# A nanobody against a YCII-related protein, side chain by side chain

The starting design was a 124-residue nanobody, set against a largely hydrophobic patch on a YCII-related domain-containing protein from Bacteroidota. Every structure and every shift in binding described here was computed, not measured.

Target sequence: MKKFIVIYHSTPEANKEMAAATPKQQAKGMDAWMKWGAKCGAQLVDMGAPLVGGLAVALDGTSKKSRKNVSGYSILQADSMDKAKKLLKGHPHLKANAGCTLEINEVMPMPTM

Starting nanobody: QVQLVESGGGLVQAGGSLRLSCAASRRTDGINIIAWFRQAPGKEREFVAKIDTSDDSTTYGDSVKGRFTISRDKGKNTVYLQMDSLKPEDTAVYYCAAFDLRSYGVFVFGKIYWGQGTQVTVSS

Predicted complex (target, then binder):
């Protein structure tokens, strides 16, 4: 199986709106993520974690706040990119806010030849 | 880490009953949902029932509502699924799952622990 990193993005505006979620909305979010995790089964290698405080680091070691809006990650495994993408259809993050998007990249193993 | 072991599956005639058990190997830190899912060949995993560990509230999938009952015994770290009025459509591998989920805003992260599954076959 191949591994894929899923990068979660959310704009500052989306984060503010989601932080104002009511307990009922939070419970609906919990239920949706639970169902997504179940859909993935063993193909969800690592549900991941929230990512905060992103910095863009320059060659000279200086840094500034990242503008990429990275807010979390997950690790999937699947036989192909197409199969991994099917797991992301209707993902709860995509449904949470218009400012919420996903990126998926295949993790390449170390070449042998 | 946490191991979940399902038992109680088997072959039963339509209209019959089975009781599934899901035993945890140890107490689990932060488990907030324990649930049953099922999967028939060629189908996606389907939600069956869940119990919220904070208040023991229960939720059921539409296809099993009124026929199945989830319950737990806190002292034994065991969750049960009583399945009554079984139909051939209930034939599946049944999985127990424990969810250690945390929220950050509307983001949800954490770990999911799966059992190996137990086969339920309902003959007509």
């Amino acid at each position: 199986m191949k591994k894929f990193i899923v990068i979660y993005h959310s704009t500052p505006e989306a984060n503010k709106e989601m932080a104002a979620a009511t307990p009922k909305q939070q419970a609906k979010g919990m239920d949706a993520w639970m169902k997504w995790g179940a859909k993935c089964g063993a193909q969800l290698v690592d549900m991941g974690a929230p990512l905060v405080g992103g910095l863009a680091v320059a060659l000279d070691g200086t840094s500034k706040k990242s503008r990429k809006n990275v807010s979390g990650y997950s690790i999937l495994q699947a036989d192909s990119m197409d199969k991994a993408k099917k797991l992301l259809k209707g993902h709860p993050h995509l449904k949470a806010n218009a400012g919420c998007t996903l990126e998926i990249n295949e993790v390449m193993p170390m070449p042998t030849m | 880490q946490v191991q979940l072991v399902e038992s109680g599956g088997g072959l039963v005639q339509a209209g019959g009953s089975l009781r599934l058990s899901c035993a945890a190997s140890r107490r689990t830190d932060g488990i907030n949902i324990i649930a049953w899912f099922r999967q028939a060949p060629g189908k996606e995993r389907e939600f069956v029932a869940k119990i919220d560990t904070s208040d023991d509230s229960t939720t059921y999938g539409d296809s099993v509502k009124g026929r199945f009952t989830i319950s737990r015994d806190k002292g034994k770290n065991t969750v049960y699924l009583q399945m009554d009025s079984l139909k051939p459509e209930d034939t599946a591998v049944y999985y127990c799952a424990a969810f250690d989920l945390r929220s950050y805003g509307v983001f949800v992260f954490g770990k999911i622990y799966w059992g190996q599954g137990t086969q339920v076959t309902v003959s007509s």

Residues are numbered sequentially along each chain, not by an antibody scheme.

The binder's I33, F47, K50, F99 and L101 gathered around M34 on a target helix, and K50 also formed a salt bridge with target D31. Framework residues F37 and W114 rested against target A38. CDR3 covered much of the remaining site: Y104 and F109 lay on the target loop around P50, V108 met target M30 and W33, and F107 reached target Y8, W33, S71 and H93.

Each variant was made from the baseline, the best design up to that point, and compared with it.

## The middle of CDR3

Under F107Y, the predicted affinity of the binder moved downward. The added hydroxyl made this CDR3 ring more polar, and the tyrosine formed hydrogen bonds with target S10 and S71. It also picked up target M18, but left Y8 and W33. The new bonds may have been too little to pay for those lost aromatic neighbors, since a polar group must give up water to bond inside an interface.

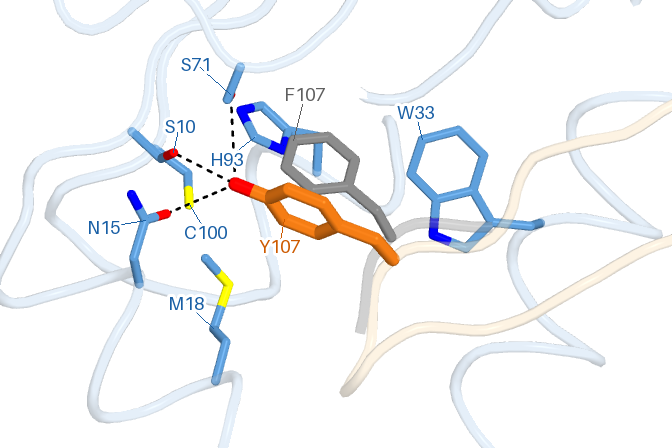
F107Y near target S10, M18, W33, S71 and H93, with the old side chain in gray, the new one in orange and target residues in blue. The close-ups each come from a single predicted structure, whose polar contacts are dashed; the text counts only contacts that most of the models share.

What S103Y produced in the model was essentially unaltered binding. The CDR3 serine had only grazed target M30, while the tyrosine lay against both M30 and Q26. Covering more surface brought no clear benefit here, and the baseline kept its serine.

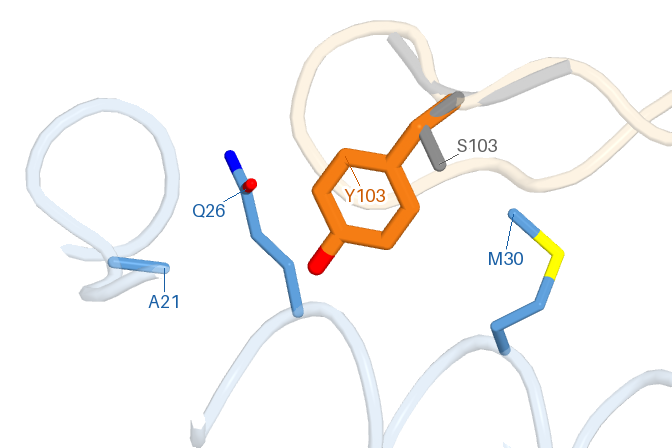
S103Y beside target A21, Q26 and M30.

Per the model, G110F lowered affinity for the target. Glycine at this CDR3 position had just brushed target M47 and G48, whereas phenylalanine reached W33, W36, G37, L44 and M47. Elsewhere, binder V106 gained target N15, but binder L101 lost its hold on target M34 and M47. The ring may have won its contacts by displacing a more useful neighbor.

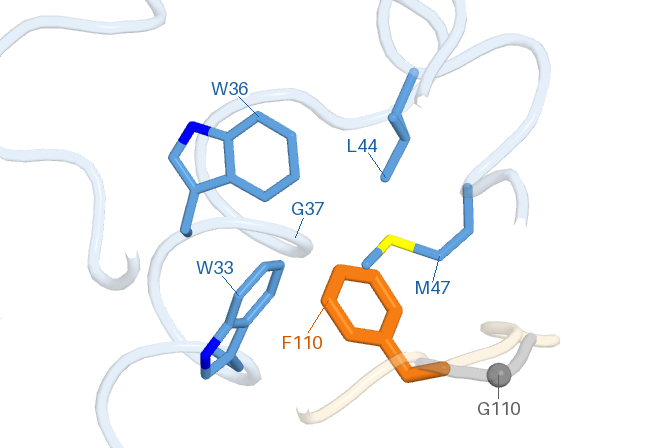
G110F among target W33, W36, G37, L44 and M47.

## CDR1 and CDR2 along the helix

In terms of predicted binding, N32L was a step backward from the baseline. Neither asparagine nor leucine at this CDR1 position did more than skim target M30. A backbone hydrogen bond appeared between binder G110 and target G48, but the binder's F47, K50 and L101 all lost contact with target M34. That suggests an indirect cost, paid in how the nanobody sat on the helix.

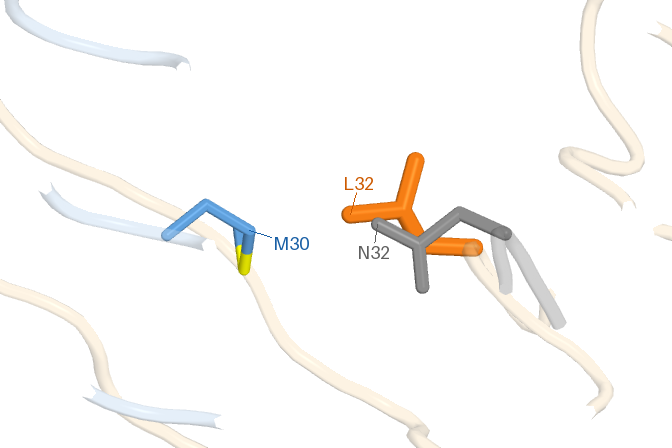
N32L next to target M30.

The computed verdict on K50R was that it was detrimental. Arginine preserved what the CDR2 lysine had offered, the salt bridge to target D31 and the contact with M34. Binder G110 gained backbone hydrogen bonds to target M47 and G48, while binder F47 lost target M34 and binder Y104 lost target P50. The charge was the same, so the bulkier side chain may have shifted the surrounding fit.

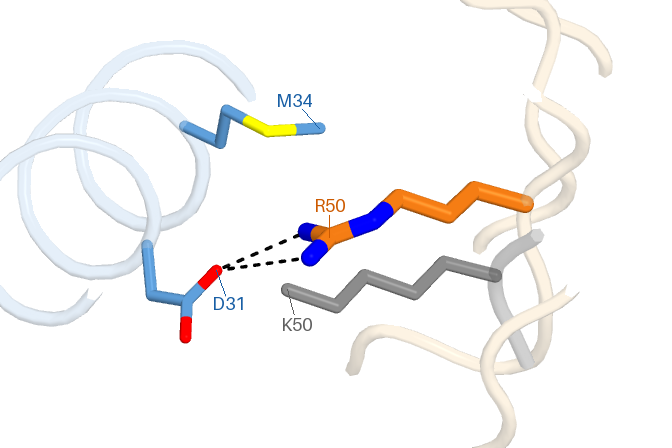
K50R with target D31 and M34.

## CDR3 against the target loop

With F109I, modelled affinity fell. The binder's phenylalanine had spanned target A49 and P50, and isoleucine held on to A49 alone. Aromatic rings often stack well against proline, an arrangement that a shorter, branched side chain probably could not reproduce.

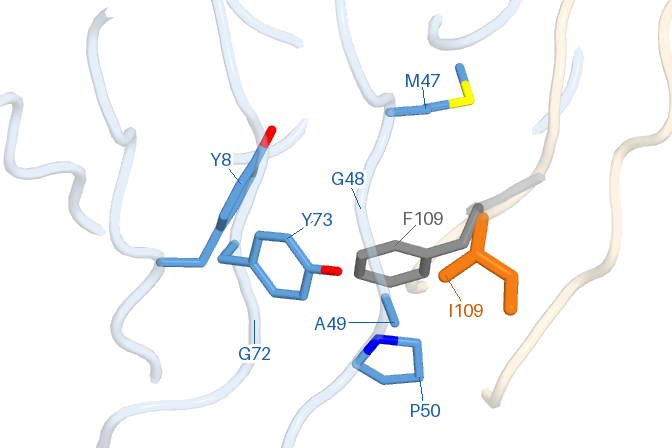
F109I near target Y8 and the loop from M47 to P50.

G110K produced much weaker predicted binding. In place of a glycine lying lightly against target M47 and G48, it introduced a long, charged side chain beside a hydrophobic surface. The model could no longer place the binder reliably, so there were no trustworthy new contacts to interpret.

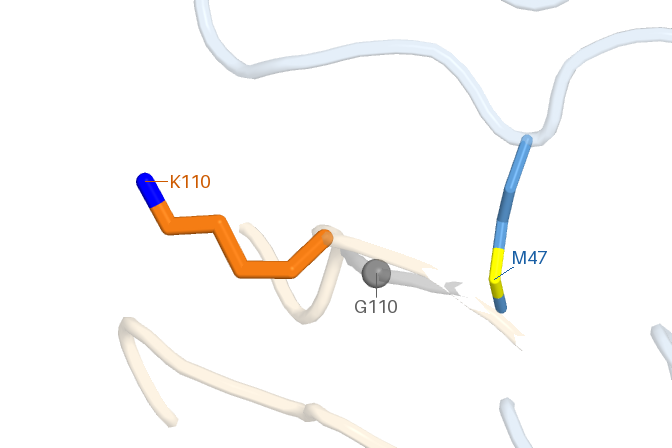
G110K beside target M47.

According to the model, G110P sharply lowered affinity as well. It too left the binding arrangement uncertain. Proline restricts the backbone and removes its amide hydrogen, while glycine allows unusual backbone angles and takes up little room. With phenylalanine, lysine and proline all faring worse, binder position 110 seemed to depend on glycine's small size, its flexibility or both.

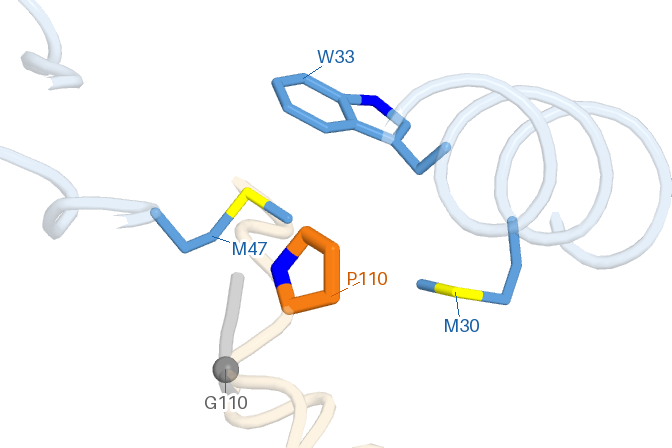
G110P with target M30, W33 and M47.

For predicted binding, F109R was a setback relative to the baseline. Arginine retained the phenylalanine's contacts with target A49 and P50 and added G48, so the contacts alone did not explain the result. Taken with the isoleucine variant, it suggested that this loop prefers a flat, uncharged ring. The starting design remained the baseline.

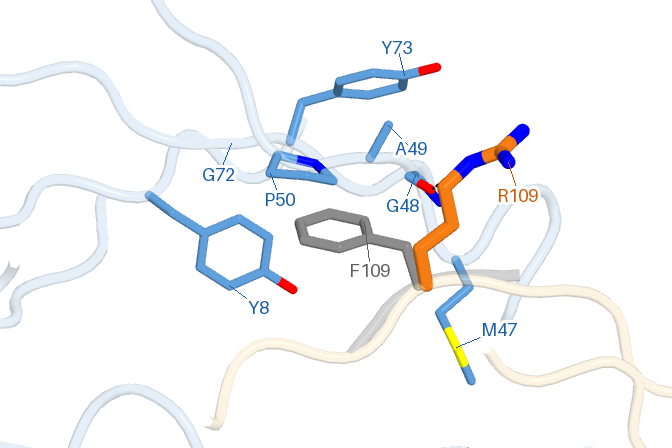
F109R near target Y8, M47, G48, A49 and P50.

## CDR3 and the helical surfaces

The model judged V106G beneficial, and this variant became the new baseline. The binder's valine had leaned on target M18, while glycine made only glancing contact with M18 and W33. Those contacts offered no obvious reason for a gain. One possibility is that removing a stiff, branched residue let CDR3 settle into a more comfortable shape.

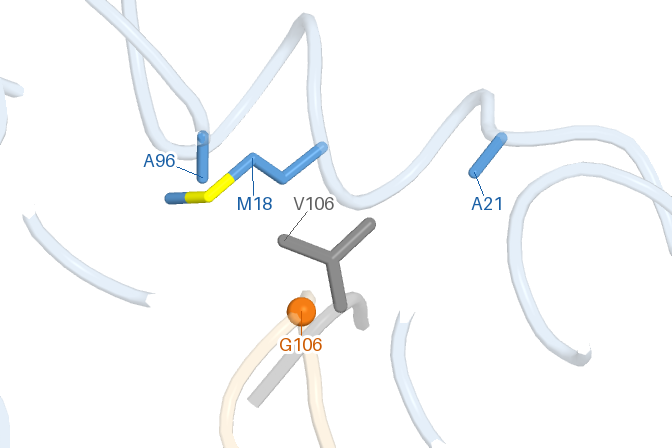
V106G near target M18, A21 and A96.

Under I112V, made with V106G in place, predicted affinity dropped steeply. In this baseline, the isoleucine near the end of CDR3 sat against target G37, where the lack of a side chain exposes the helix backbone. Valine, just one carbon smaller, lost that contact and only brushed target M47. It apparently lacked the reach to fill the space.

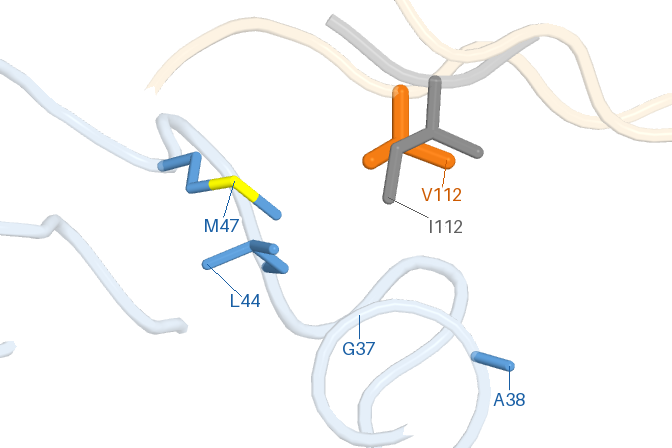
I112V among target G37, A38, L44 and M47.

What I112W produced was also far weaker binding in the model. Tryptophan exchanged the contact with target G37 for L44 and M47 in the neighboring loop, and binder L101 lost target M34. A smaller and a larger hydrophobic residue had now both given up G37, which pointed to a need for isoleucine's particular shape.

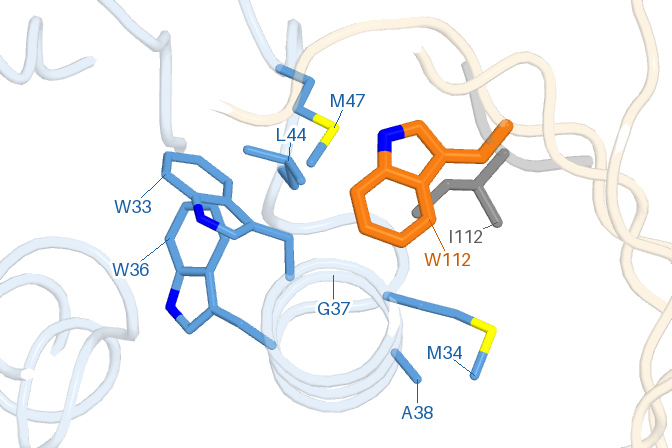
I112W among target M34, G37, L44 and M47.

Per the model, L101P greatly reduced affinity for the target. This CDR3 leucine had bridged M30 and M34 on the target helix and M47 on the target loop. With proline, no dependable placement of the binder emerged. Either the lost hydrophobic reach or the constrained backbone could have been responsible.

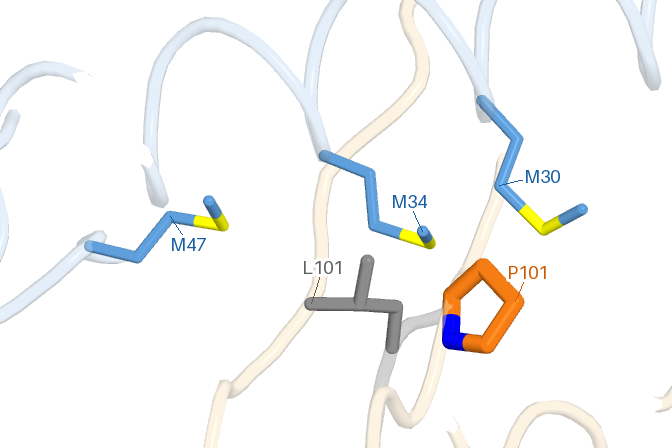
L101P with target M30, M34 and M47.

In terms of computed binding, L101S was a large step backward. The leucine's contacts with the target methionines again gave way to an uncertain complex. Serine does not lock the backbone as proline does, so the simplest reading of both variants is that the leucine side chain itself mattered. Methionines are flexible and nonpolar, well suited to molding around it.

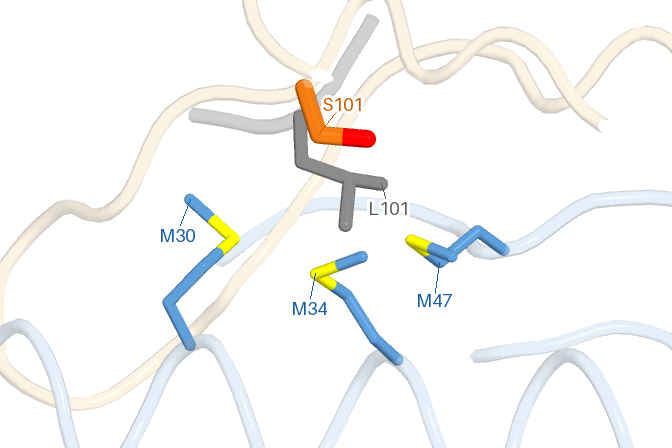
L101S with target M30, M34 and M47.

## Around the target's Y8 and P50

The predicted verdict on F107L was favorable, and the change joined V106G in the baseline. With glycine beside it, the binder's phenylalanine had been touching target Y8, W33, P50 and G72. Leucine kept Y8 and W33 and traded the others for S71 and H93. Meanwhile, binder F109 gained contacts with target Y8, M47 and G48.

The smaller side chain may have left F109 room to settle. Unlike the earlier tyrosine, leucine also stayed in contact with target Y8 and W33. It was tried only alongside V106G, so its effect on the starting design is unknown.

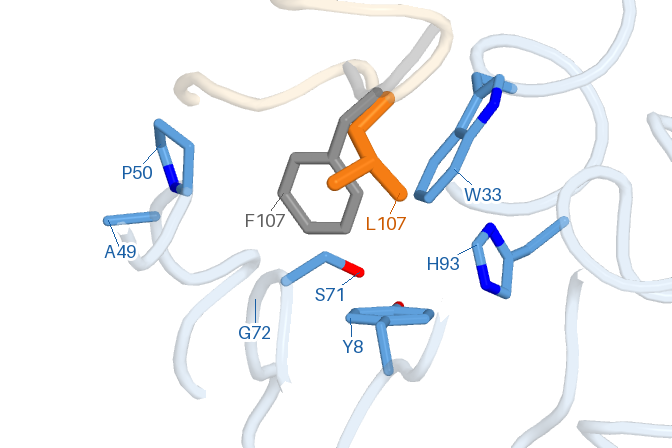
F107L among target Y8, W33, P50, S71, G72 and H93.

Under Y104F, predicted affinity hardly moved. Without its hydroxyl, this CDR3 ring still lay against target P50 but no longer reached V52. Neither the hydroxyl nor that extra contact seemed to contribute much, and the baseline kept its tyrosine.

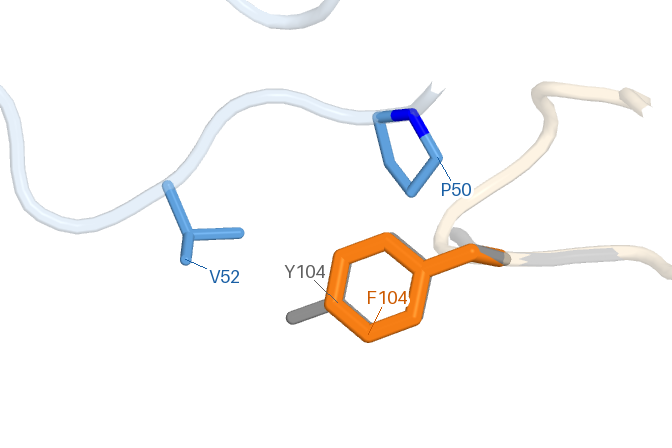
Y104F beside target P50 and V52.

## CDR2 outside the contact surface

D52E produced tighter predicted binding and was carried forward. It lengthened a CDR2 side chain by one carbon while keeping the negative charge. Neither aspartate nor glutamate made lasting contact with the target, so the contacts did not explain the gain. An effect on the binder's own loop conformation is possible, but that is a guess.

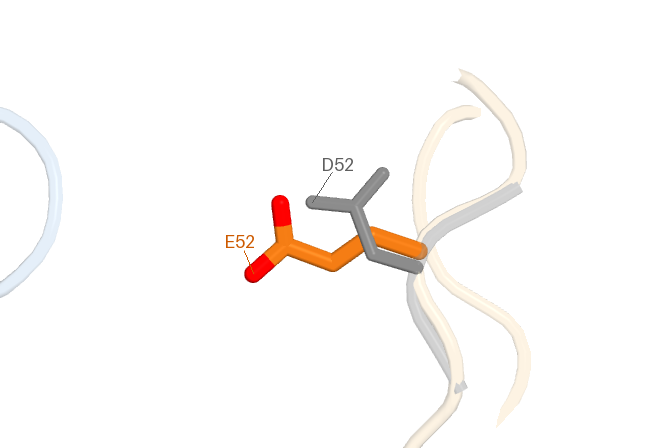
D52E in the binder, with no target residue close enough to be drawn.

## What this target wants from a binder

The best design overall combined D52E, V106G and F107L. Its predicted binding was far better than that of the starting design, and its interface was modelled with confidence.

Final nanobody: QVQLVESGGGLVQAGGSLRLSCAASRRTDGINIIAWFRQAPGKEREFVAKIETSDDSTTYGDSVKGRFTISRDKGKNTVYLQMDSLKPEDTAVYYCAAFDLRSYGGLVFGKIYWGQGTQVTVSS

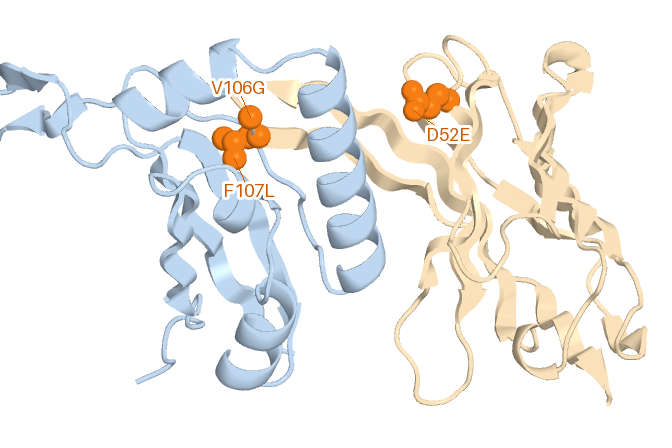
The whole final complex, with the target in pale blue, the binder in pale orange and the side chains that differ from the start as orange spheres.

The predictions favor a closely fitted hydrophobic surface around the target's M34, supplied by the binder's I33, F47, K50, F99 and L101, with F37 and W114 against target A38 and V108 against target M30 and W33. They prefer lysine to arginine at binder position 50, opposite target D31. They strongly favor leucine at binder position 101, among the target methionines, and isoleucine at 112, over target G37.

Elsewhere in CDR3, they favor a medium-sized hydrophobic residue, leucine, at 107, phenylalanine at 109 along the target loop, and glycine at 106 and 110. Binder positions 103 and 104 tolerated the changes tried, and glutamate was preferred at 52 for reasons that remain unclear.

The predictions argue against a hydroxyl-bearing ring at binder position 107, giving up the ring at 109, replacing the glycine at 110, shortening 101 or resizing 112. They also discourage adding contacts at the expense of existing ones: every variant seen to lose a contact with target M34 was predicted to bind more weakly, whatever it gained elsewhere.